Mutating a minibinder against a GNAT family acetyltransferase

The surface covered by this binder was made largely of strands and a loop, with nonpolar side chains set among charged ones and exposed backbone. It belonged to a GNAT family acetyltransferase from Katanobacteria. None of the binders here was ever made or assayed; their structures and binding effects were all predicted.

The target sequence: MKNKHEIQKAQQSDIPDIVKIHRKCIVTTNSKHYPEEVIKEWVETINEKGVSDQITTTQWYVLKLTGQTIGFAQIDTGKGVLYQIHIDPDFQNQGYGKTLLNFLIGEFRNSGTEKITLLATLNAVPFYETNGFTRNEDTTIPLVKEFIDMVEMQRNL

The starting binder, a helical protein of 85 residues: SEKEEKRKAYVKAAREILRYMKKKGVTAEELLDNPDDPRIQKIVEEIKEKFKKALKKIAKYFDNPDEDDAFDKFLRILAYFEQRL

A model of the two together, with the target as the first chain:
Amino acid sequence: MKNKHEIQKAQQSDIPDIVKIHRKCIVTTNSKHYPEEVIKEWVETINEKGVSDQITTTQWYVLKLTGQTIGFAQIDTGKGVLYQIHIDPDFQNQGYGKTLLNFLIGEFRNSGTEKITLLATLNAVPFYETNGFTRNEDTTIPLVKEFIDMVEMQRNL
Amino acid sequence: SEKEEKRKAYVKAAREILRYMKKKGVTAEELLDNPDDPRIQKIVEEIKEKFKKALKKIAKYFDNPDEDDAFDKFLRILAYFEQRL
Repeated sequence: MKNKHEIQKAQQSDIPDIVKIHRKCIVTTNSKHYPEEVIKEWVETINEKGVSDQITTTQWYVLKLTGQTIGFAQIDTGKGVLYQIHIDPDFQNQGYGKTLLNFLIGEFRNSGTEKITLLATLNAVPFYETNGFTRNEDTTIPLVKEFIDMVEMQRNL
Repeated sequence: SEKEEKRKAYVKAAREILRYMKKKGVTAEELLDNPDDPRIQKIVEEIKEKFKKALKKIAKYFDNPDEDDAFDKFLRILAYFEQRL
């Protein structure tokens, strides 16, 4: 059977997979664009409690391929904010990121959102530009001791 | 370069304010979303008085002469990151 995918609202049972994918993305994908000391601090901030605290207050989705979670996203339609999209590194560059983004844009439109804003990691900027987002400005996000350089981007709907 | 100097100054200023916020046990979202809470109002006032130089550096980084607006933007950026954890 050719790859069947489903996008679902995230459930509490999805949290372990969400954390695993996020950490894997940080150490595999983000690590190519950030110093090792930044990556070490960043990955340590990702845990199940953090997801559990937010899973009911913002909108979380998981992308599943034949029952396997291969990606997730988090948005806030009330604020017009796209917090994150992550695809398991083993499944990247196969169109799943765009598939998930198009779903999220639909959710924003259905909620009446007129503009989406986000902070992109350096490696994600080309992905968002290809998908109609424009750069607003560079910014820097504090961790514990280190900082993460990011790009504020936006798209009108 | 001037851009890198502004970034370095911003980073130092942000660290000072973040250290104080952690000492007080508050998040950026709490500071933004509770403007009528007396505890929050006091913390915001303390930050503005104790960290005047840091707030000027943050305002300069954002090219925004309104320091209150710049601080609000700084808090929104921090809150974005807090949600991504």

The binder's first helix laid Arg7, Tyr10, Val11, Arg15 and Leu18 along the target stretch from Thr140 to Asp149. On its fifth helix, Lys73 paired with target glutamates, Tyr80 and Phe81 met nonpolar patches, and Gln83 and Arg84 rested against target Tyr83. Each round put one or two mutations into the best binder so far, the incumbent, and compared the two.

Round 1. The model suggested that glutamine 83 to asparagine left affinity where it was. The shorter amide still lay against target Tyr83, and the hydrogen bond to target Gln74 survived, as might be expected of one made through the binder's backbone. Binder Leu85 lost touch with target Thr45. The starting design remained the incumbent.

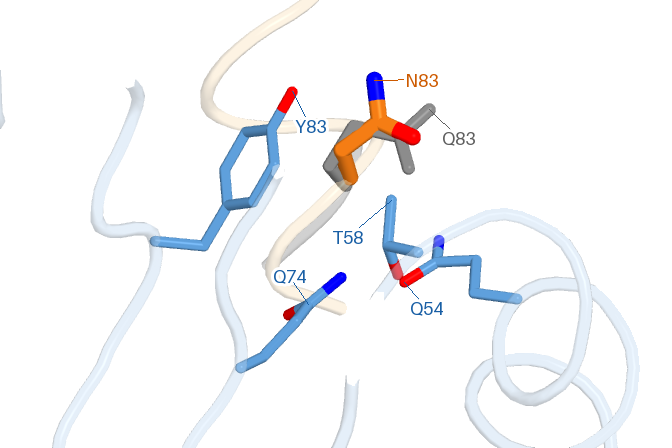
Glutamine 83 to asparagine, with the old side chain in gray, the new in orange, and target Gln54, Thr58, Gln74 and Tyr83 in blue. In every panel, a dashed line is a polar contact in that particular model; the text follows the consensus of the predictions, so the two can differ.

Round 2. Glutamate 29 to glutamine with glutamine 83 to glutamate produced predicted binding equivalent to the incumbent's. Position 29 gave up its salt bridge to target Lys79, while position 83 traded target Gln74 and Tyr83 for a backbone hydrogen bond to target Gln54. The lost contacts seemed dispensable, but neither mutation was kept.

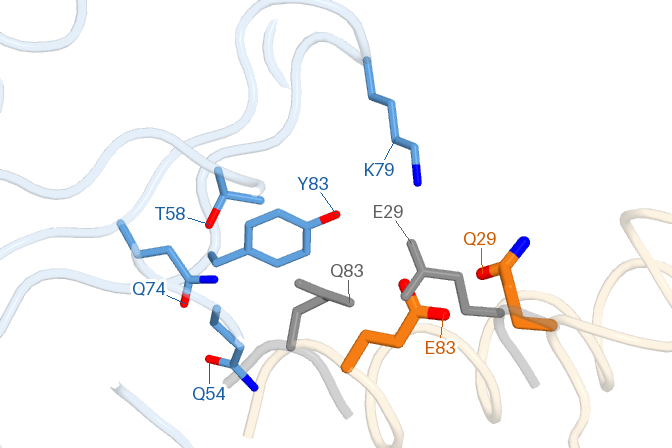
Glutamine 83 to glutamate and glutamate 29 to glutamine, with target Gln54, Gln74, Lys79 and Tyr83.

Round 3. The arginine 7 to tryptophan variant's predicted affinity decreased. Arginine had offered a hydrogen bond to target Thr140 and a salt bridge to target Asp149. With tryptophan the binder could not be placed reliably, so a poor fit for the large, rigid ring was only a guess. Arginine stayed.

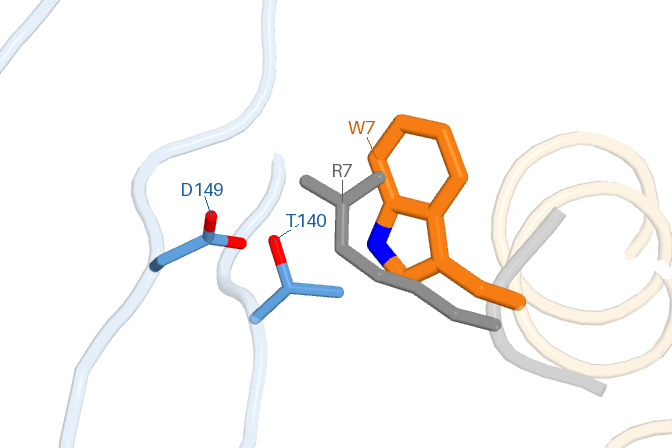
Arginine 7 to tryptophan, with target Thr140 and Asp149.

Round 4. Leucine 18 to methionine with lysine 73 to arginine, the model suggested, left affinity unchanged. Methionine took over leucine's contact with target Pro142, and arginine preserved the salt bridges to target Glu137 and Glu152. Each substitution conserved the local chemistry, which probably explained the tie, and the incumbent stood.

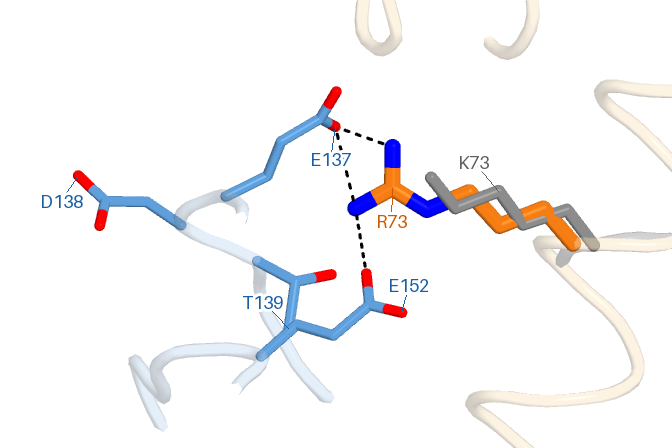
Lysine 73 to arginine, with target Glu137, Asp138, Thr139 and Glu152.

Round 5. Arginine 7 to glutamine, set against the incumbent, gave equivalent computed binding. The neutral amide formed hydrogen bonds to target Thr140 and Asp149 and leaned on target Phe147, which may have made up for the missing salt bridge. A positive charge was apparently optional here. The mutation was not adopted.

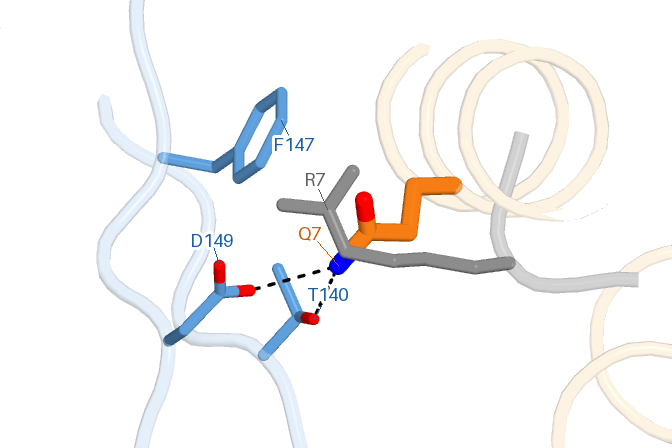
Arginine 7 to glutamine, with target Thr140, Phe147 and Asp149.

Round 6. The leucine 78 to valine variant's modelled affinity was maintained. Valine, a carbon shorter, no longer made a lasting contact with target Pro142, suggesting that this piece of nonpolar packing contributed little. The incumbent kept its leucine.

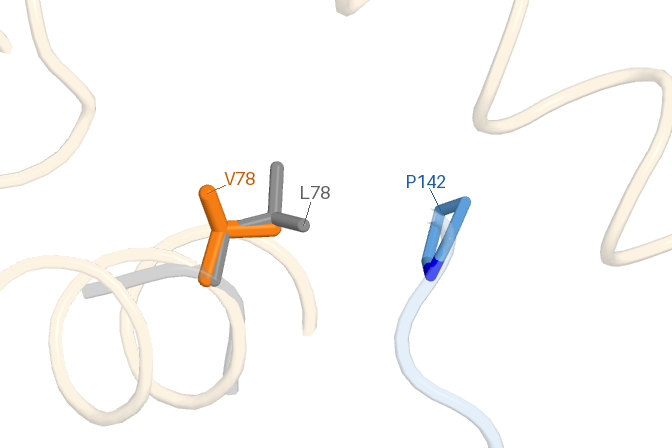
Leucine 78 to valine, with target Pro142.

Round 7. The model indicated that arginine 7 to glycine with lysine 73 to histidine left affinity about level. Glycine abandoned target Thr140 and Asp149, and histidine replaced lysine's salt bridges with a hydrogen bond and packing against target Glu152. Binder Ile77 meanwhile reached target Leu119, possibly in compensation. The charge pairs did not look essential, though neither mutation went forward.

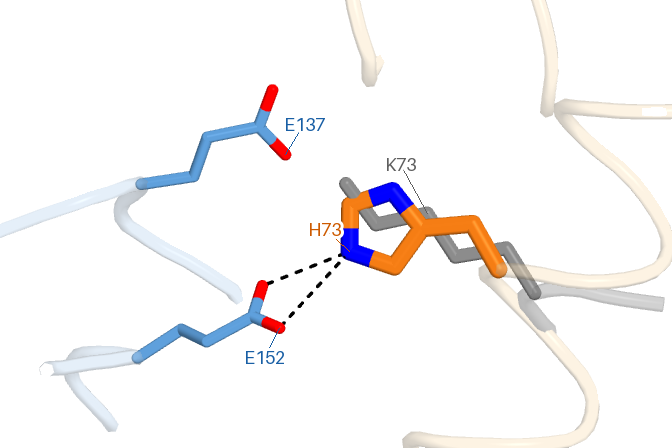
Lysine 73 to histidine, with target Glu137 and Glu152.

Round 8. Lysine 22 to tyrosine with tyrosine 61 to phenylalanine produced much the same predicted binding as the incumbent. Neither residue at position 22 engaged the target consistently, and the ring at 61 met target Thr139 with or without its hydroxyl. Binder Arg84 let go of target Tyr83 at no evident net cost. The pair was set aside.

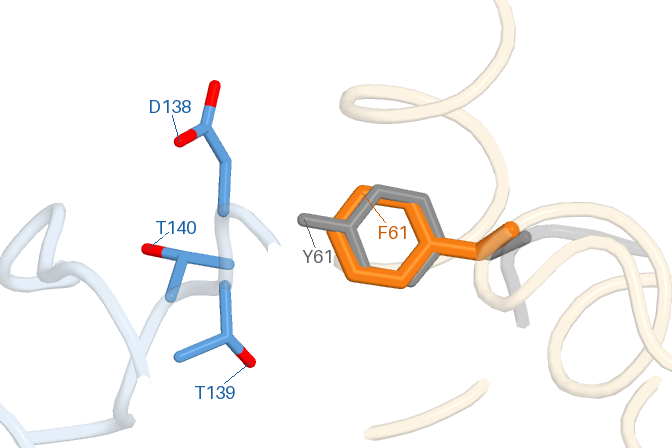
Tyrosine 61 to phenylalanine, with target Asp138, Thr139 and Thr140.

Round 9. With aspartate 33 to leucine and arginine 84 to tyrosine, expected affinity decreased. Binder Asp33 had only grazed target Lys79, whereas Arg84 had hydrogen bonded to the backbone of target Tyr83 and Leu119. The variant yielded no trustworthy arrangement of the complex, so contacts could not explain the drop or assign it to either mutation. Both were discarded.

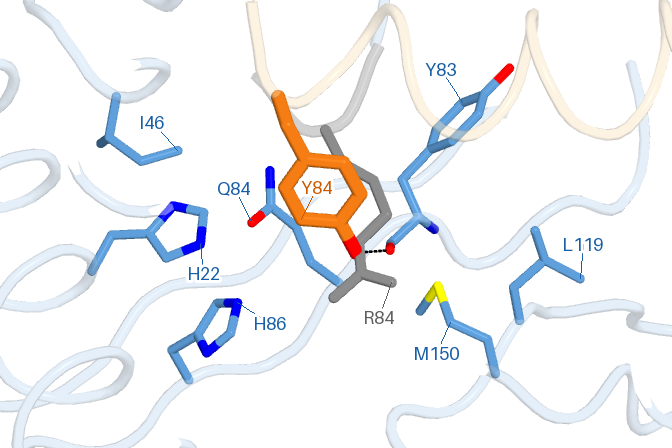
Arginine 84 to tyrosine, with target residues including Tyr83, Gln84 and Leu119.

Round 10. The model suggested that tyrosine 80 to methionine left affinity far higher than before. Tyrosine had covered target Val81, Leu118 and Leu119 and hydrogen bonded to target Thr117; methionine held only Val81 and Leu119. Nearby, however, binder Ile77 now met target Thr139, and binder Phe81 reached target Met150. A slimmer, flexible side chain plausibly suited this nonpolar patch and let the helix settle, outweighing the loss of hydrogen bonds here and elsewhere. This variant became the incumbent.

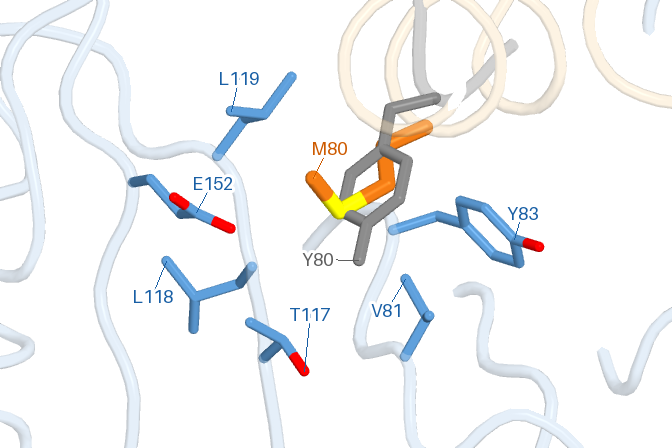
Tyrosine 80 to methionine, with target Val81, Thr117, Leu118 and Leu119.

Round 11. Arginine 7 to lysine with arginine 15 to glutamine produced tighter predicted binding than the new incumbent. Lysine did what arginine had done, touching target Thr140 and Phe147 and pairing with Asp149. In the incumbent, Arg15 had hydrogen bonded to the target backbone from Leu143 through Glu146; glutamine kept those partners except Val144. Binder Arg19 now bonded to that valine's backbone, binder Lys22 rested on the same residue, and binder Leu18 reached target Leu143. The shorter glutamine may have let the helix approach the loop, although this round could not separate the mutations. Both were carried forward.

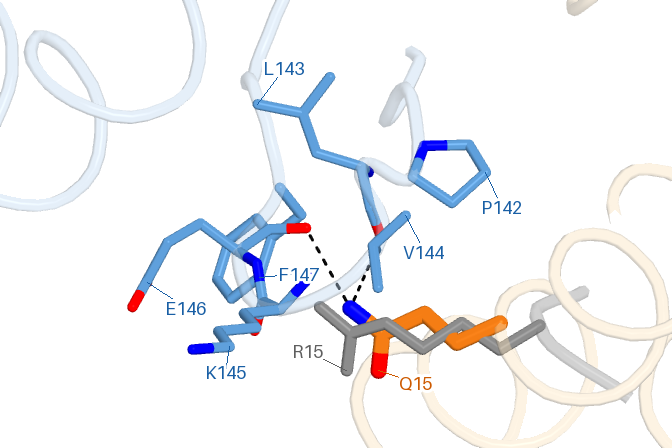
Arginine 15 to glutamine, with the target stretch from Pro142 to Phe147.

Round 12. With arginine 84 to methionine and leucine 85 to threonine, computed affinity increased. Arginine had lain against target Gln84 and bonded to the backbone of target Leu119. Methionine instead lay on target Tyr83, a favorable partner for its sulfur-containing side chain, while its own backbone bonded to target Gln84. Threonine kept leucine's contact with target Thr45 and added Ile46. Improved packing at the binder's tip perhaps outweighed the salt bridges lost between binder Glu29 and Asp33 and target Lys79. The mutations shared the credit and entered the incumbent together.

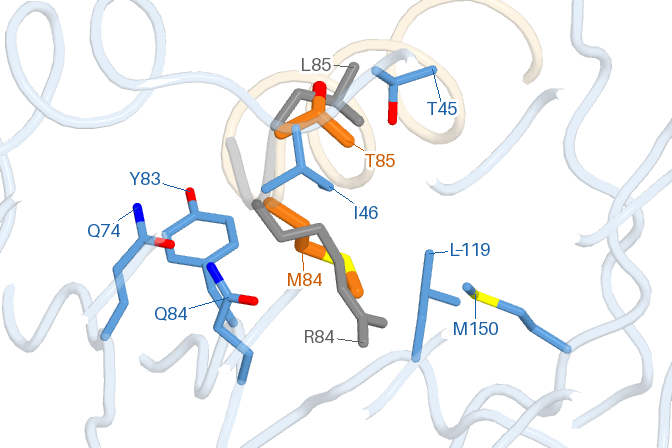
Arginine 84 to methionine and leucine 85 to threonine, with target Thr45, Ile46, Tyr83 and Gln84.

Round 13. According to the model, phenylalanine 62 to tyrosine with phenylalanine 81 to tryptophan left affinity where it was. Tyrosine newly engaged target Glu137 and Thr139, and tryptophan added target Trp42 to the existing partners Ile141, Leu143, Ile148 and Met150. Along the first helix, some contacts formed while others broke, including those of binder Leu18 with target Leu143 and binder Arg19 with target Val144. Gains and losses may have cancelled, and the incumbent stood.

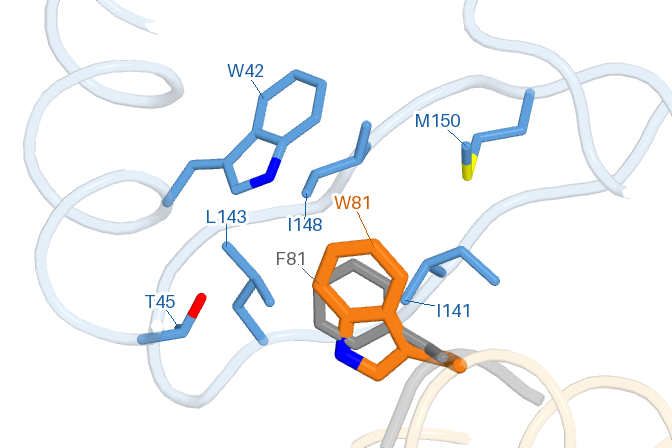
Phenylalanine 81 to tryptophan, with target Trp42, Ile141, Leu143, Ile148 and Met150.

Round 14. Lysine 7 to glutamate, compared with the incumbent, produced looser predicted binding. Glutamate hydrogen bonded to target Thr140, but it lost lysine's packing and put a negative charge beside target Asp149. Since glutamine and glycine had been tolerated earlier, repulsion seemed a likelier cause than the missing salt bridge alone. Lysine was retained.

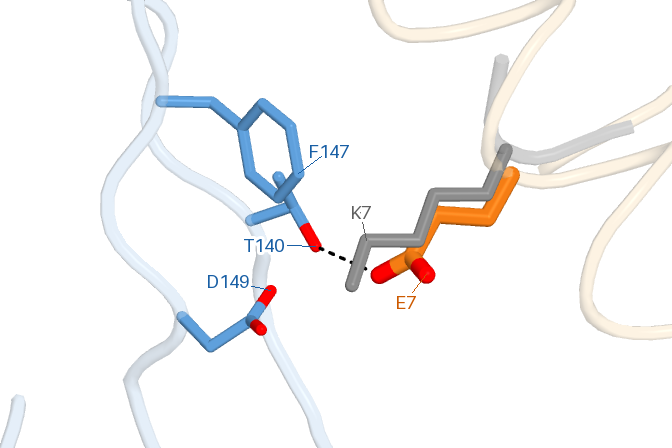
Lysine 7 to glutamate, with target Thr140, Phe147 and Asp149.

Round 15. The valine 11 to methionine variant's modelled affinity decreased. Methionine kept target Phe147 and extended to Thr140, but its neighbors paid: binder Lys7 lost target Phe147, binder Ala14 lost target Pro142, and binder Gln15 lost its bond to the backbone of target Leu143. The longer side chain probably crowded a snug junction, and it was rejected.

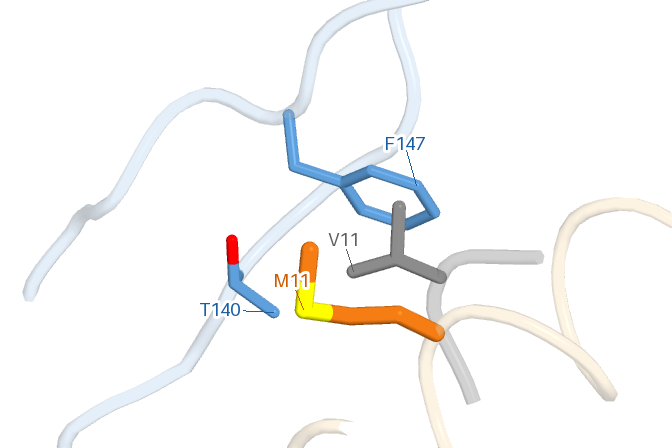
Valine 11 to methionine, with target Thr140 and Phe147.

Round 16. The model suggested that glutamine 15 to arginine left affinity lower than before. Arginine regained the backbone of target Val144 and lay along Lys145, and the salt bridges to target Lys79 returned. Yet binder Leu18, Arg19 and Lys22 lost their hold on target Leu143 and Val144. This reversal isolated position 15 and supported the inference that glutamine helped by leaving its neighbors room to engage the loop. Glutamine stayed.

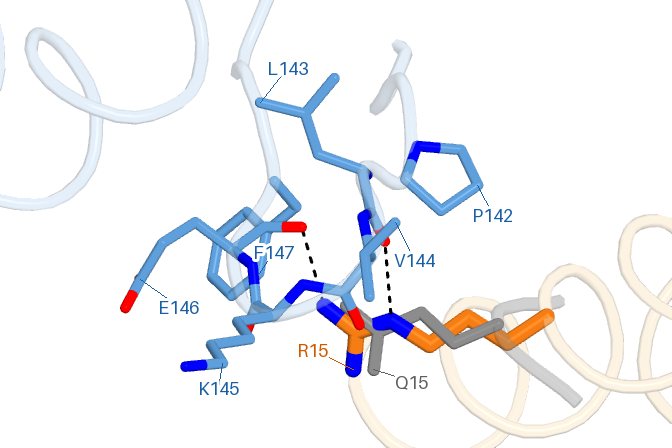
Glutamine 15 to arginine, with target Pro142 through Phe147.

Round 17. Lysine 3 to threonine with glutamine 15 to arginine gave looser computed binding than the incumbent. Binder Lys3 had merely brushed target Asp138, and threonine found no stable partner. Arginine again claimed target Val144 while binder Leu18, Arg19 and Lys22 lost the same loop contacts. The resemblance to the previous round pointed to arginine as the likely cause. Neither mutation was kept.

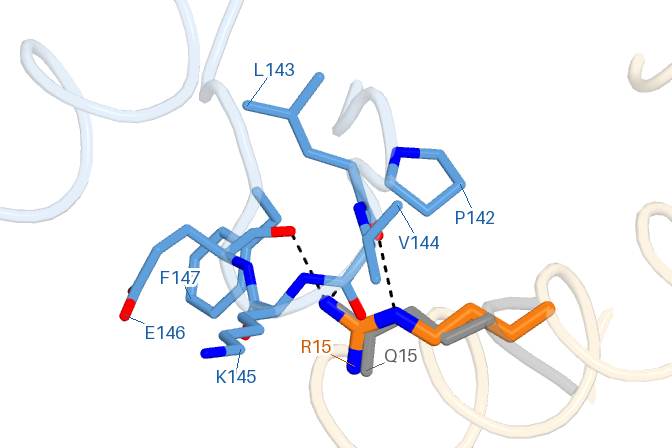
Glutamine 15 to arginine, beside target residues including Leu143, Val144, Lys145 and Glu146.

Round 18. With glutamine 15 to arginine and methionine 84 to glutamine, predicted affinity decreased. The new glutamine at 84 bonded to the backbone of target Tyr83 and touched both it and target Gln84. Arginine brought the familiar losses for its neighbors at target Leu143 and Val144. The effect of position 84 alone remained unknown, and the incumbent held.

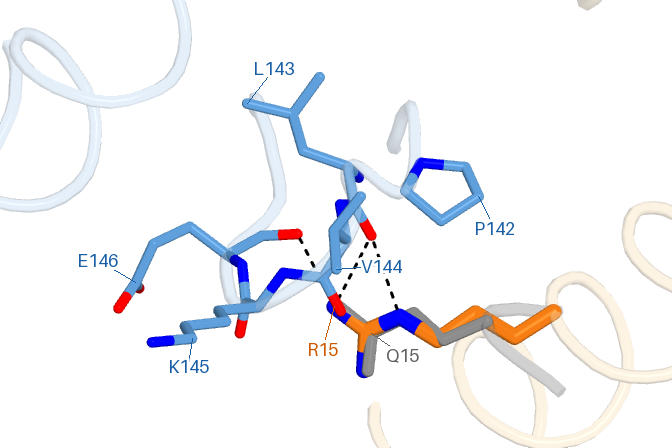
Glutamine 15 to arginine, with target Pro142 through Glu146.

The best design overall was the one from round 12, predicted to bind far better than the start. Its new residues were Lys7, Gln15, Met80, Met84 and Thr85.

Its sequence: SEKEEKKKAYVKAAQEILRYMKKKGVTAEELLDNPDDPRIQKIVEEIKEKFKKALKKIAKYFDNPDEDDAFDKFLRILAMFEQMT

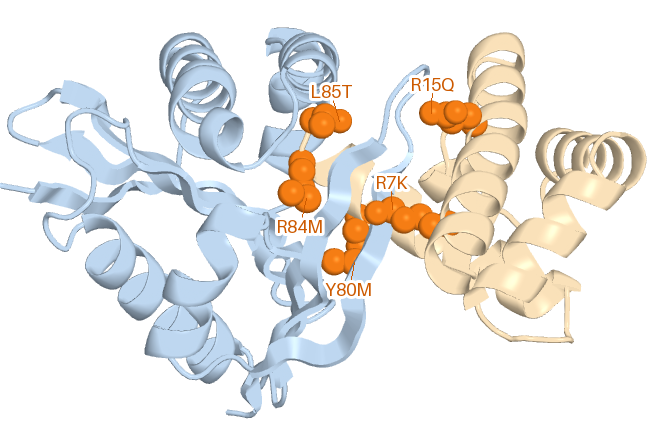
The whole final complex, with the target in pale blue, the binder in pale orange, and side chains that differ from the start as orange spheres.

So what did this target want from a binder? On the fifth helix, the predictions favored flexible, nonpolar methionine over tyrosine at 80, facing target Leu118 and Leu119. An aromatic at 81, either phenylalanine or tryptophan, covered target Ile141, Leu143, Ile148 and Met150. At the tip, binder Met84 and Thr85 were favored as a pair, against target Tyr83, Thr45 and Ile46.

On the first helix, the predictions favored compact valine at 11 against target Phe147 and glutamine at 15 to bond with the loop's backbone, leaving binder Leu18, Arg19 and Lys22 within reach of target Leu143 and Val144. Position 7 accepted positive or modestly sized neutral residues, and the substitutions tried at 29, 61, 73, 78 and 83 made little difference.

The predictions disfavored tryptophan or glutamate at 7, methionine at 11, arginine at 15, and leucine at 33 combined with tyrosine at 84. Above all, they favored side chains that let their neighbors reach the target, even at the expense of their own contacts.